A protein surface with exposed strand edges poses a double chemical problem: a binder must satisfy backbone groups that would otherwise hydrogen-bond to water, while fitting its side chains among the polar and oily groups nearby. The target here, a fimbrial-type adhesion domain-containing protein from Rhodanobacteraceae, offers such a site, built mostly of strands and loops.

Target sequence: MTIPAGQLAQWNVDMTSGTNPVEIFKISNIKFVIPTCTAAVDPTVVTLSAVSATVFTGAGKTAGQQPFQVQLNCISGANLSITLSTTSGFGAKTLGVISNTTGTGYATRVGIQILKQDGITPVTFDTAISEGATQNGTMNLPFFAQYYQTSNGTVAVGQVSATATYTLTYN

Starting 70-residue minibinder: DPSEELINLPIINWISEDGKAKIKPKIYKDKDGNTHTAVYVYDKDGKLLLEVIHKKIGNSFYVVFEKFYN

Modelled complex:
């Protein structure tokens, strides 16, 4: 979009689902503010407390719930959505369960479940969650993680390793 | 310009027989300034069971070291 020279105005460009930058300016009296978010803190690893394999008495059993949050720094003027997914594989996509790594040293029959801020409702992977209007400054998006028994049988001890991913969208 | 940003959030944990293992994360920078997140798992007696180190690349962490101890 080209802005005629000599105009004195401020416009906020709505960047729905894509990029619509205005790349040409003839007089710099125009300020473009694109309401987006960036990560507010360094990404860290999420750790849960160790739990005993004996608590897992059947598929669907859970343990070790721990809060975490996605911390963002945002500019006001958009509606934010977050979509969670995983590169580790779905244990149960509609129940927010991420598969554990398989192999020697890894626990078996257990994965990681991601829950919404109530600590009860699972996320559905690849489904956008509305987070409301962006605000200038820090926005914290709370979640919970916990162990989830993915099948009946004895849970073997060992490492649980999973990777959650998220993407942000604006409208 | 995509409005999406993909961020990896590693989740490193341990299932133990007695539930008494201790999981200790440590964040540090290497000599080149690259952020690392190490996770150490110890049993109840202080014996190291697992060392996993992630290195930050962009906004994501990737495994660069993993060792299981007997």
């Amino acid at each position: 979009m080209t802005i005629p020279a000599g105009q004195l105005a401020q416009w906020n460009v709505d960047m729905t689902s894509g990029t619509n930058p205005v790349e040409i300016f003839k007089i710099s009296n125009i300020k473009f503010v694109i309401p987006t978010c960036t990560a507010a803190v360094d990404p860290t690893v999420v750790t849960l407390s160790a739990v005993s394999a004996t608590v897992f008495t059947g598929a669907g059993k859970t343990a070790g719930q721990q809060p975490f949050q996605v911390q963002l720094n945002c500019i006001s003027g958009a509606n934010l959505s977050i979509t969670l997914s995983t590169t580790s594989g779905f244990g149960a996509k509609t129940l927010g369960v991420i598969s554990n790594t398989t192999g020697t040293g890894y626990a078996t029959r257990v994965g990681i479940q991601i829950l919404k801020q109530d600590g009860i409702t699972p996320v559905t992977f690849d489904t956008a969650i509305s987070e409301g209007a962006t605000q200038n400054g820090t926005m914290n998006l709370p979640f919970f993680a916990q162990y989830y028994q993915t099948s009946n049988g004895t849970v073997a001890v060992g490492q649980v390793s999973a990777t959650a991913t998220y993407t942000l969208t604006y409208n | 310009d995509p409005s999406e940003e993909l961020i990896n959030l590693p989740i490193i944990n341990w299932i133990s027989e007695d539930g008494k293992a201790k999981i200790k994360p440590k964040i540090y920078k290497d000599k080149d300034g690259n952020t690392h997140t190490a996770v150490y798992v110890y049993d109840k007696d202080g014996k190291l069971l697992l060392e996993v180190i992630h290195k930050k690349i962009g906004n994501s962490f990737y495994v660069v070291f993993e060792k299981f101890y007997n």

All structures and outcomes below are computed predictions, not laboratory measurements. Each round applies its changes to the running best, initially the starting design.

## Round 1: Glu66

The binder's Glu66, on its fifth strand, hydrogen-bonds to target Tyr106. Would p.Glu66Leu strengthen the grip?

Prediction: No, it weakens the grip sharply. The variant has no reliable bound pose. Leucine cannot accept a hydrogen bond through its side chain, which may explain the loss.

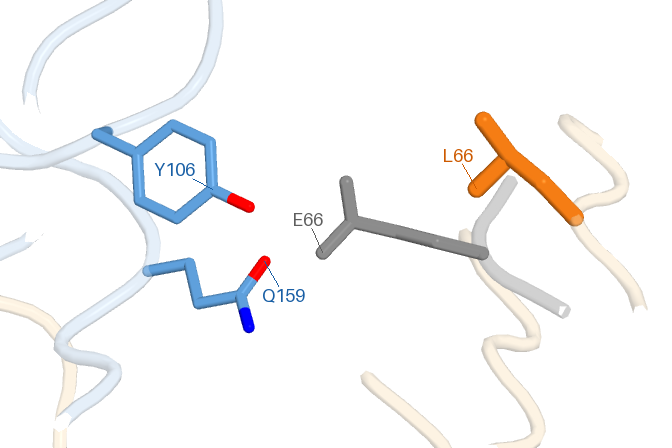
The p.Glu66Leu change overlaid on the earlier pose, with the old side chain gray, the new one orange, and target Tyr106 and Gln159 blue. Here and below, any dashes link polar atoms that lie close in one sampled model; a bond that most other predictions lack is treated as absent in the text.

## Round 2: Gly19 and Phe68

The binder's loop residue Gly19 grazes target Ala50, Val51 and Ser52, while its fifth-strand Phe68 rests against target Gly105, Tyr106 and Gln159. Suppose p.Gly19Val/p.Phe68Leu were introduced: what would happen to binding?

Prediction: It would probably weaken greatly. No dependable complex emerges. Crowding the loop or losing the aromatic face could each be responsible.

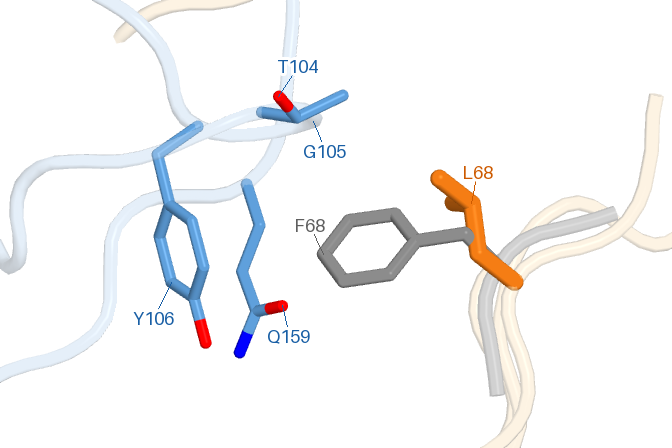
The p.Phe68Leu change on the earlier pose, beside target Thr104, Gly105, Tyr106 and Gln159.

## Round 3: Glu5 and Ile15

Binder Glu5, in a loop, only skims the target. Binder Ile15, ending the first strand, nestles among target Ala53, Phe56, Ala107, Tyr147, Val157 and Val160. Is the binder improved by p.Glu5His/p.Ile15Leu?

Prediction: It appears so, and both changes carry forward. His5 remains peripheral. Leu15 keeps the backbone hydrogen bond to target Gly158 and much of the packing, though not with Val157 or Val160. Leucine's shape may suit this hydrophobic pocket, but contacts also thin elsewhere and do not explain the gain.

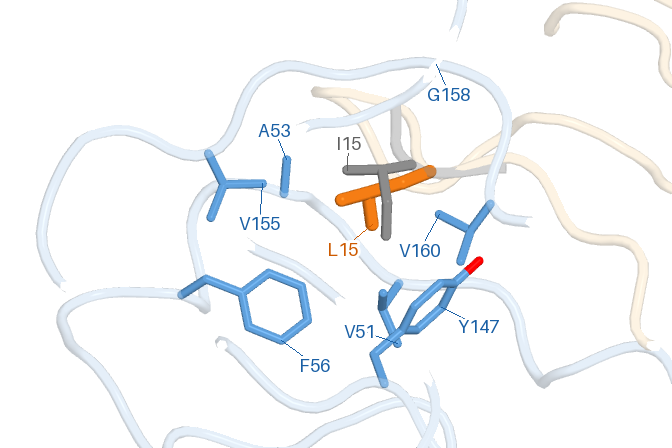
The p.Ile15Leu change among target residues including Ala53, Phe56, Tyr147 and Gly158.

## Round 4: Ile7 and Leu15

On the binder's first strand, Ile7 lies against target Tyr166 and pairs with its backbone, while Leu15 occupies the pocket. Relative to the running best, is p.Ile7Met/p.Leu15Gly a tighter or a looser binder?

Prediction: Much looser. Its placement becomes uncertain. Glycine would empty the pocket and make the strand more flexible, a plausible cause, although methionine may contribute.

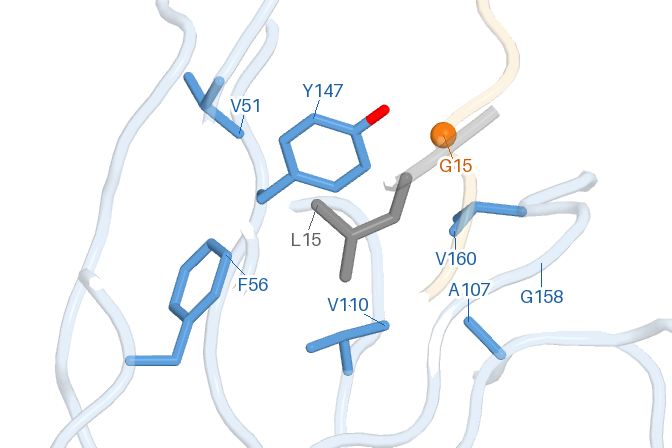
The p.Leu15Gly change on the earlier pose, near target Val51, Phe56, Ala107, Val110 and Tyr147.

## Round 5: Ile7 and Ile23

Binder Ile7 contacts target Tyr166, and binder Ile23, on the second strand, meets target Thr47. How does p.Ile7Arg/p.Ile23Arg alter the interaction?

Prediction: The interaction is greatly diminished. No trustworthy pose remains. Long, charged side chains are probably costly where isoleucine packs, but neither change is tested alone.

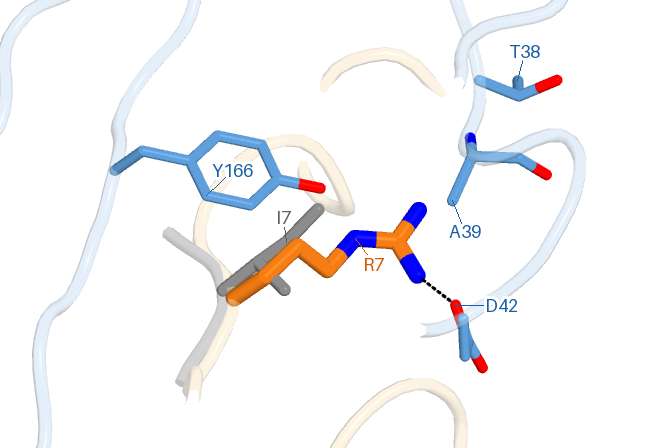
The p.Ile7Arg change with target Thr38, Ala39, Asp42 and Tyr166.

## Round 6: Asp18

Asp18, in the loop after the binder's first strand, just brushes target Ser52. Would p.Asp18Thr strengthen the binder's hold?

Prediction: No, it weakens the hold severely. The binder cannot be placed with confidence. So faint a contact hardly explains this; aspartate often stabilizes turns and may do so here.

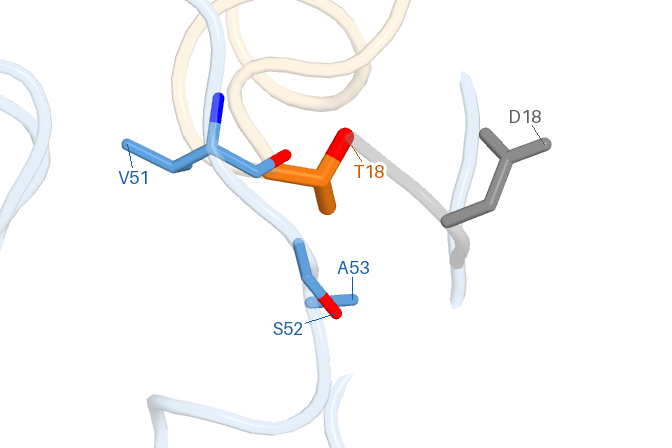
The p.Asp18Thr change on the earlier pose, beside target Val51, Ser52 and Ala53.

## Round 7: Leu6

Leu6, just before the binder's first strand, leans on target Thr165. If p.Leu6Thr were introduced, what would happen to binding?

Prediction: It would likely improve, and Thr6 joins the running best. It hydrogen-bonds to target Thr167, while binder His5 gains a backbone hydrogen bond with target Leu168. A small polar residue seems to suit this threonine-rich surface.

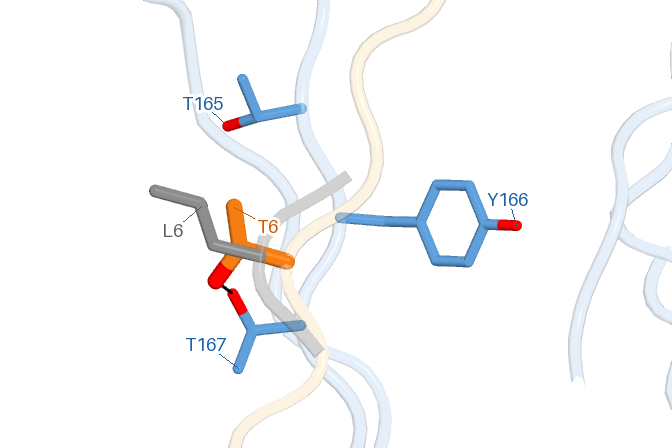
The p.Leu6Thr change with target Thr165, Tyr166 and Thr167.

## Round 8: Ile11

Midway along the binder's first strand, Ile11 presses against target Val46 and Ile112 and pairs with the backbone of target Ala162. Is the binder improved by p.Ile11Gln?

Prediction: It appears not; binding worsens greatly. There is no convincing bound arrangement. Glutamine would probably bury a polar amide among side chains that cannot hydrogen-bond to it.

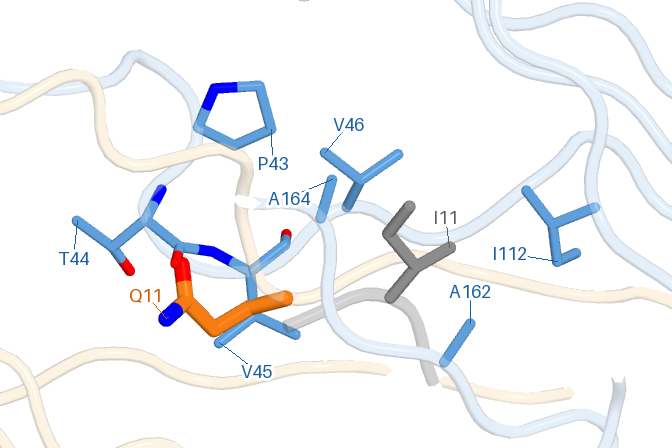
The p.Ile11Gln change on the earlier pose, near target Val46, Ile112, Ala162 and Ala164.

## Round 9: Thr6 and Ile7

Binder Thr6 hydrogen-bonds to target Thr167, and binder Ile7 sits against target Ala39 and Tyr166. Does p.Thr6Ile/p.Ile7Arg bind more tightly or more loosely than the running best?

Prediction: Far more loosely. The pose is unresolved. Arg7 again accompanies a large loss, casting suspicion on it, but removing the Thr6 hydroxyl could also matter.

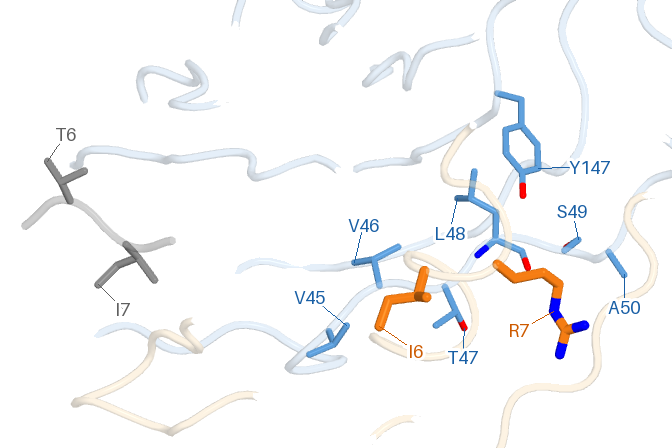
The p.Thr6Ile/p.Ile7Arg variant on the earlier pose, with target Val45 through Ala50 and Tyr147.

## Round 10: Ile12

The binder's first-strand Ile12 touches target Val45 and pairs with the backbone of target Val46. How does p.Ile12Phe alter the interaction?

Prediction: The interaction is strongly diminished. Phe12 keeps the backbone bond but packs against target Gln159 instead, and binder Asn13 and Ile23 lose their packing with target Thr47. The ring may disturb the fit, outweighing gains such as a salt bridge from binder Lys56 to target Asp42.

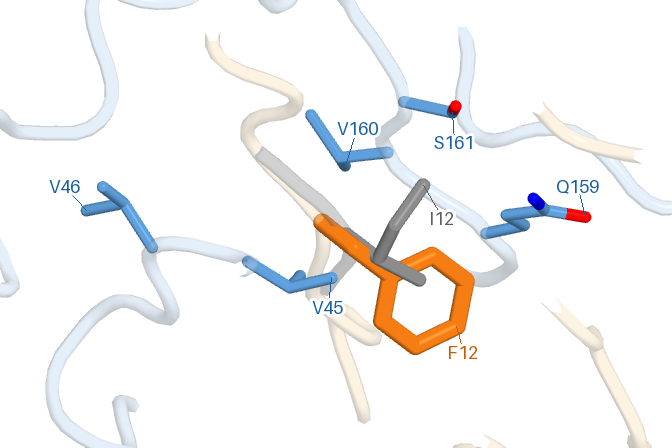
The p.Ile12Phe change with target Val45, Val46, Gln159, Val160 and Ser161.

## Round 11: Thr6 and Glu17

Binder Thr6 hydrogen-bonds to target Thr167, and the backbone of binder loop residue Glu17 to target Ser52. Would p.Thr6Val/p.Glu17Leu strengthen the grip?

Prediction: No, it weakens the grip markedly. Val6 loses its hydrogen bond and scarcely reaches the target, whereas Leu17 keeps its own and adds contact with target Val157. Valine resembles threonine in shape, so the missing hydroxyl is a reasonable suspect, though Leu17 may share the blame.

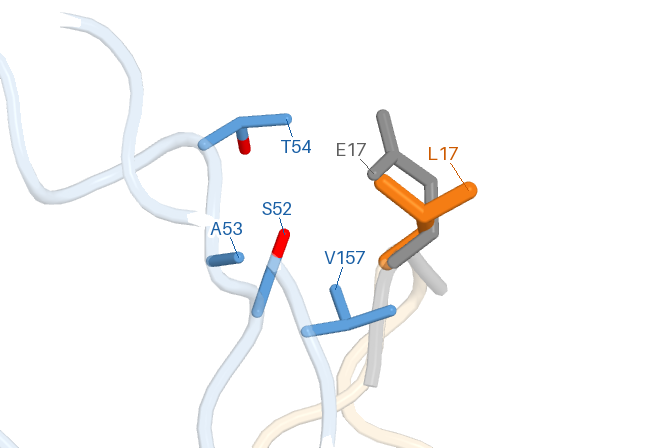
The p.Glu17Leu change with target Ser52, Ala53, Thr54 and Val157.

## Round 12: Gly19

Binder Gly19 lies at the fringe of target Ala50, Val51 and Ser52. Suppose p.Gly19Gln were introduced: how would binding respond?

Prediction: It would probably weaken a great deal. No clear binding mode appears. This loop may need glycine's small size or unusual backbone angles, which would also fit round 2.

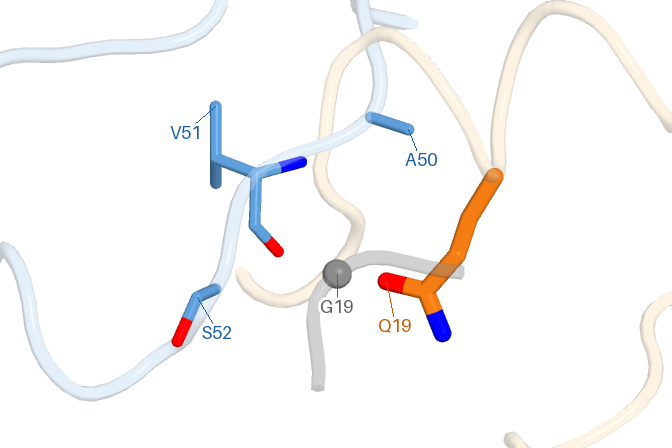
The p.Gly19Gln change on the earlier pose, beside target Ala50, Val51 and Ser52.

## Round 13: Asn13

The binder's first-strand Asn13 contacts target Thr47, Leu48 and Tyr147, and its side chain hydrogen-bonds to the Leu48 backbone. Is the binder improved by p.Asn13Ala?

Prediction: It appears so, by a wide margin, and the change is kept. Ala13 still contacts target Leu48 and Tyr147 and pairs with target Val160. Binder Ile12 gains a backbone hydrogen bond to target Leu48, and binder Leu15 trades target Tyr147 for Val51 and Val155. Removing the amide likely lets the strand settle closer and extend its backbone pairing.

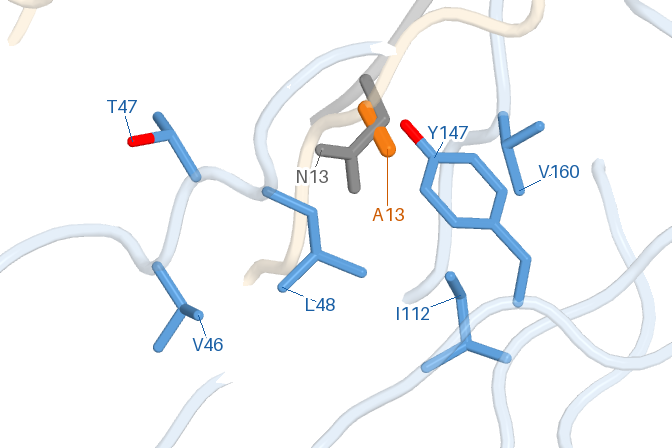
The p.Asn13Ala change near target Thr47, Leu48, Tyr147 and Val160.

## Round 14: Asn8

Asn8, early in the binder's first strand, rests on target Thr163. Relative to the running best, is p.Asn8Pro tighter or looser?

Prediction: Neither; affinity is about the same, and Asn8 stays. Pro8 makes only glancing contact, while nearby packing shifts. Proline often disrupts strands, but this position apparently need not donate a backbone hydrogen bond.

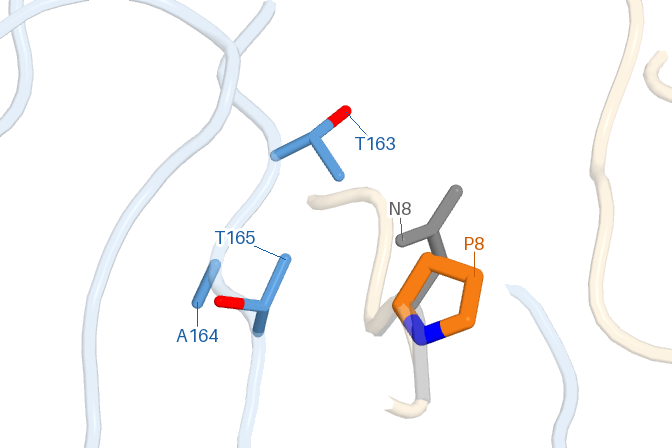
The p.Asn8Pro change with target Thr163, Ala164 and Thr165.

## Round 15: Ile12

Binder Ile12 now pairs with the backbone of target Val46 and Leu48 and touches target Ser161. How does p.Ile12Val alter the interaction?

Prediction: It leaves the interaction essentially unaltered, and Ile12 stays. Val12 loses the Ser161 contact but retains the pairing. Alongside round 10, this suggests that a compact, branched side chain is enough here.

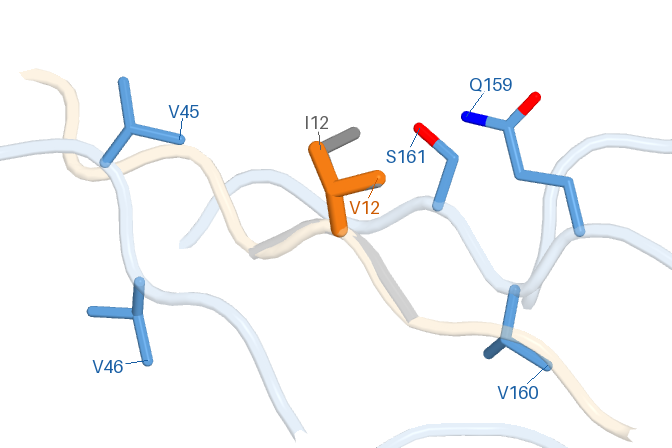
The p.Ile12Val change with target Val45, Val46, Gln159, Val160 and Ser161.

## Round 16: His5

Binder His5 now only grazes target Tyr166, Thr167 and Leu168. Would p.His5Glu, restoring the starting residue, strengthen the grip?

Prediction: No, binding stays roughly where it was, and His5 remains. Glu5 is equally peripheral. This points to Leu15 as the likelier source of the gain in round 3, although the surrounding sequence now differs.

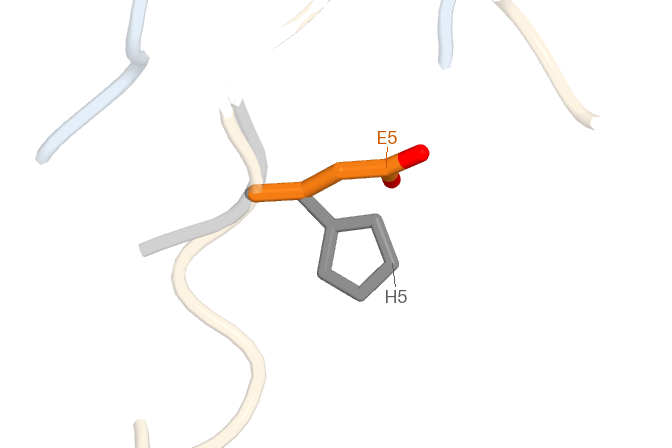
The p.His5Glu change, with no target residue near enough to be drawn.

## The overall best

The round 13 design, carrying p.Glu5His/p.Leu6Thr/p.Asn13Ala/p.Ile15Leu, is predicted to bind far better than the start, with a confidently modelled interface.

Its sequence: DPSEHTINLPIIAWLSEDGKAKIKPKIYKDKDGNTHTAVYVYDKDGKLLLEVIHKKIGNSFYVVFEKFYN

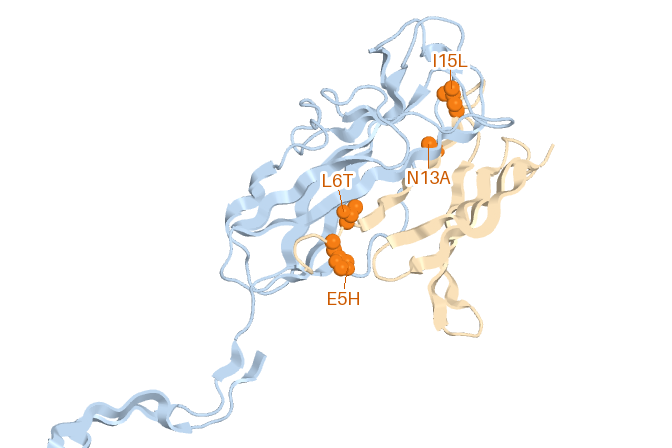
The whole final complex, with the target pale blue, the binder pale orange, and side chains that differ from the start as orange spheres.

## What this target wants

The predictions favor a binder strand, residues 7 to 15, that pairs with target Val46 and Leu48 on one side and the stretch from Gly158 to Tyr166 on the other. Its alternating side chains carry the hydrophobic packing: isoleucine at 7 and 11, leucine at 9 (never varied) and 15, and a small alanine at 13. Position 12 accepts isoleucine or valine, while 5 and 8 tolerate the alternatives tried.

Around that strand, the predictions favor a hydroxyl at binder position 6 facing target Thr167, aspartate and glycine at 18 and 19, and glutamate at 66 to hydrogen-bond with target Tyr106. They argue against a polar amide at 11 or 13, a bulky ring at 12, and disturbing the loop at 18 and 19. Arginine at 7 or 23, glycine at 15, and leucine at 17 or 68 also look risky, though each appears only alongside another change.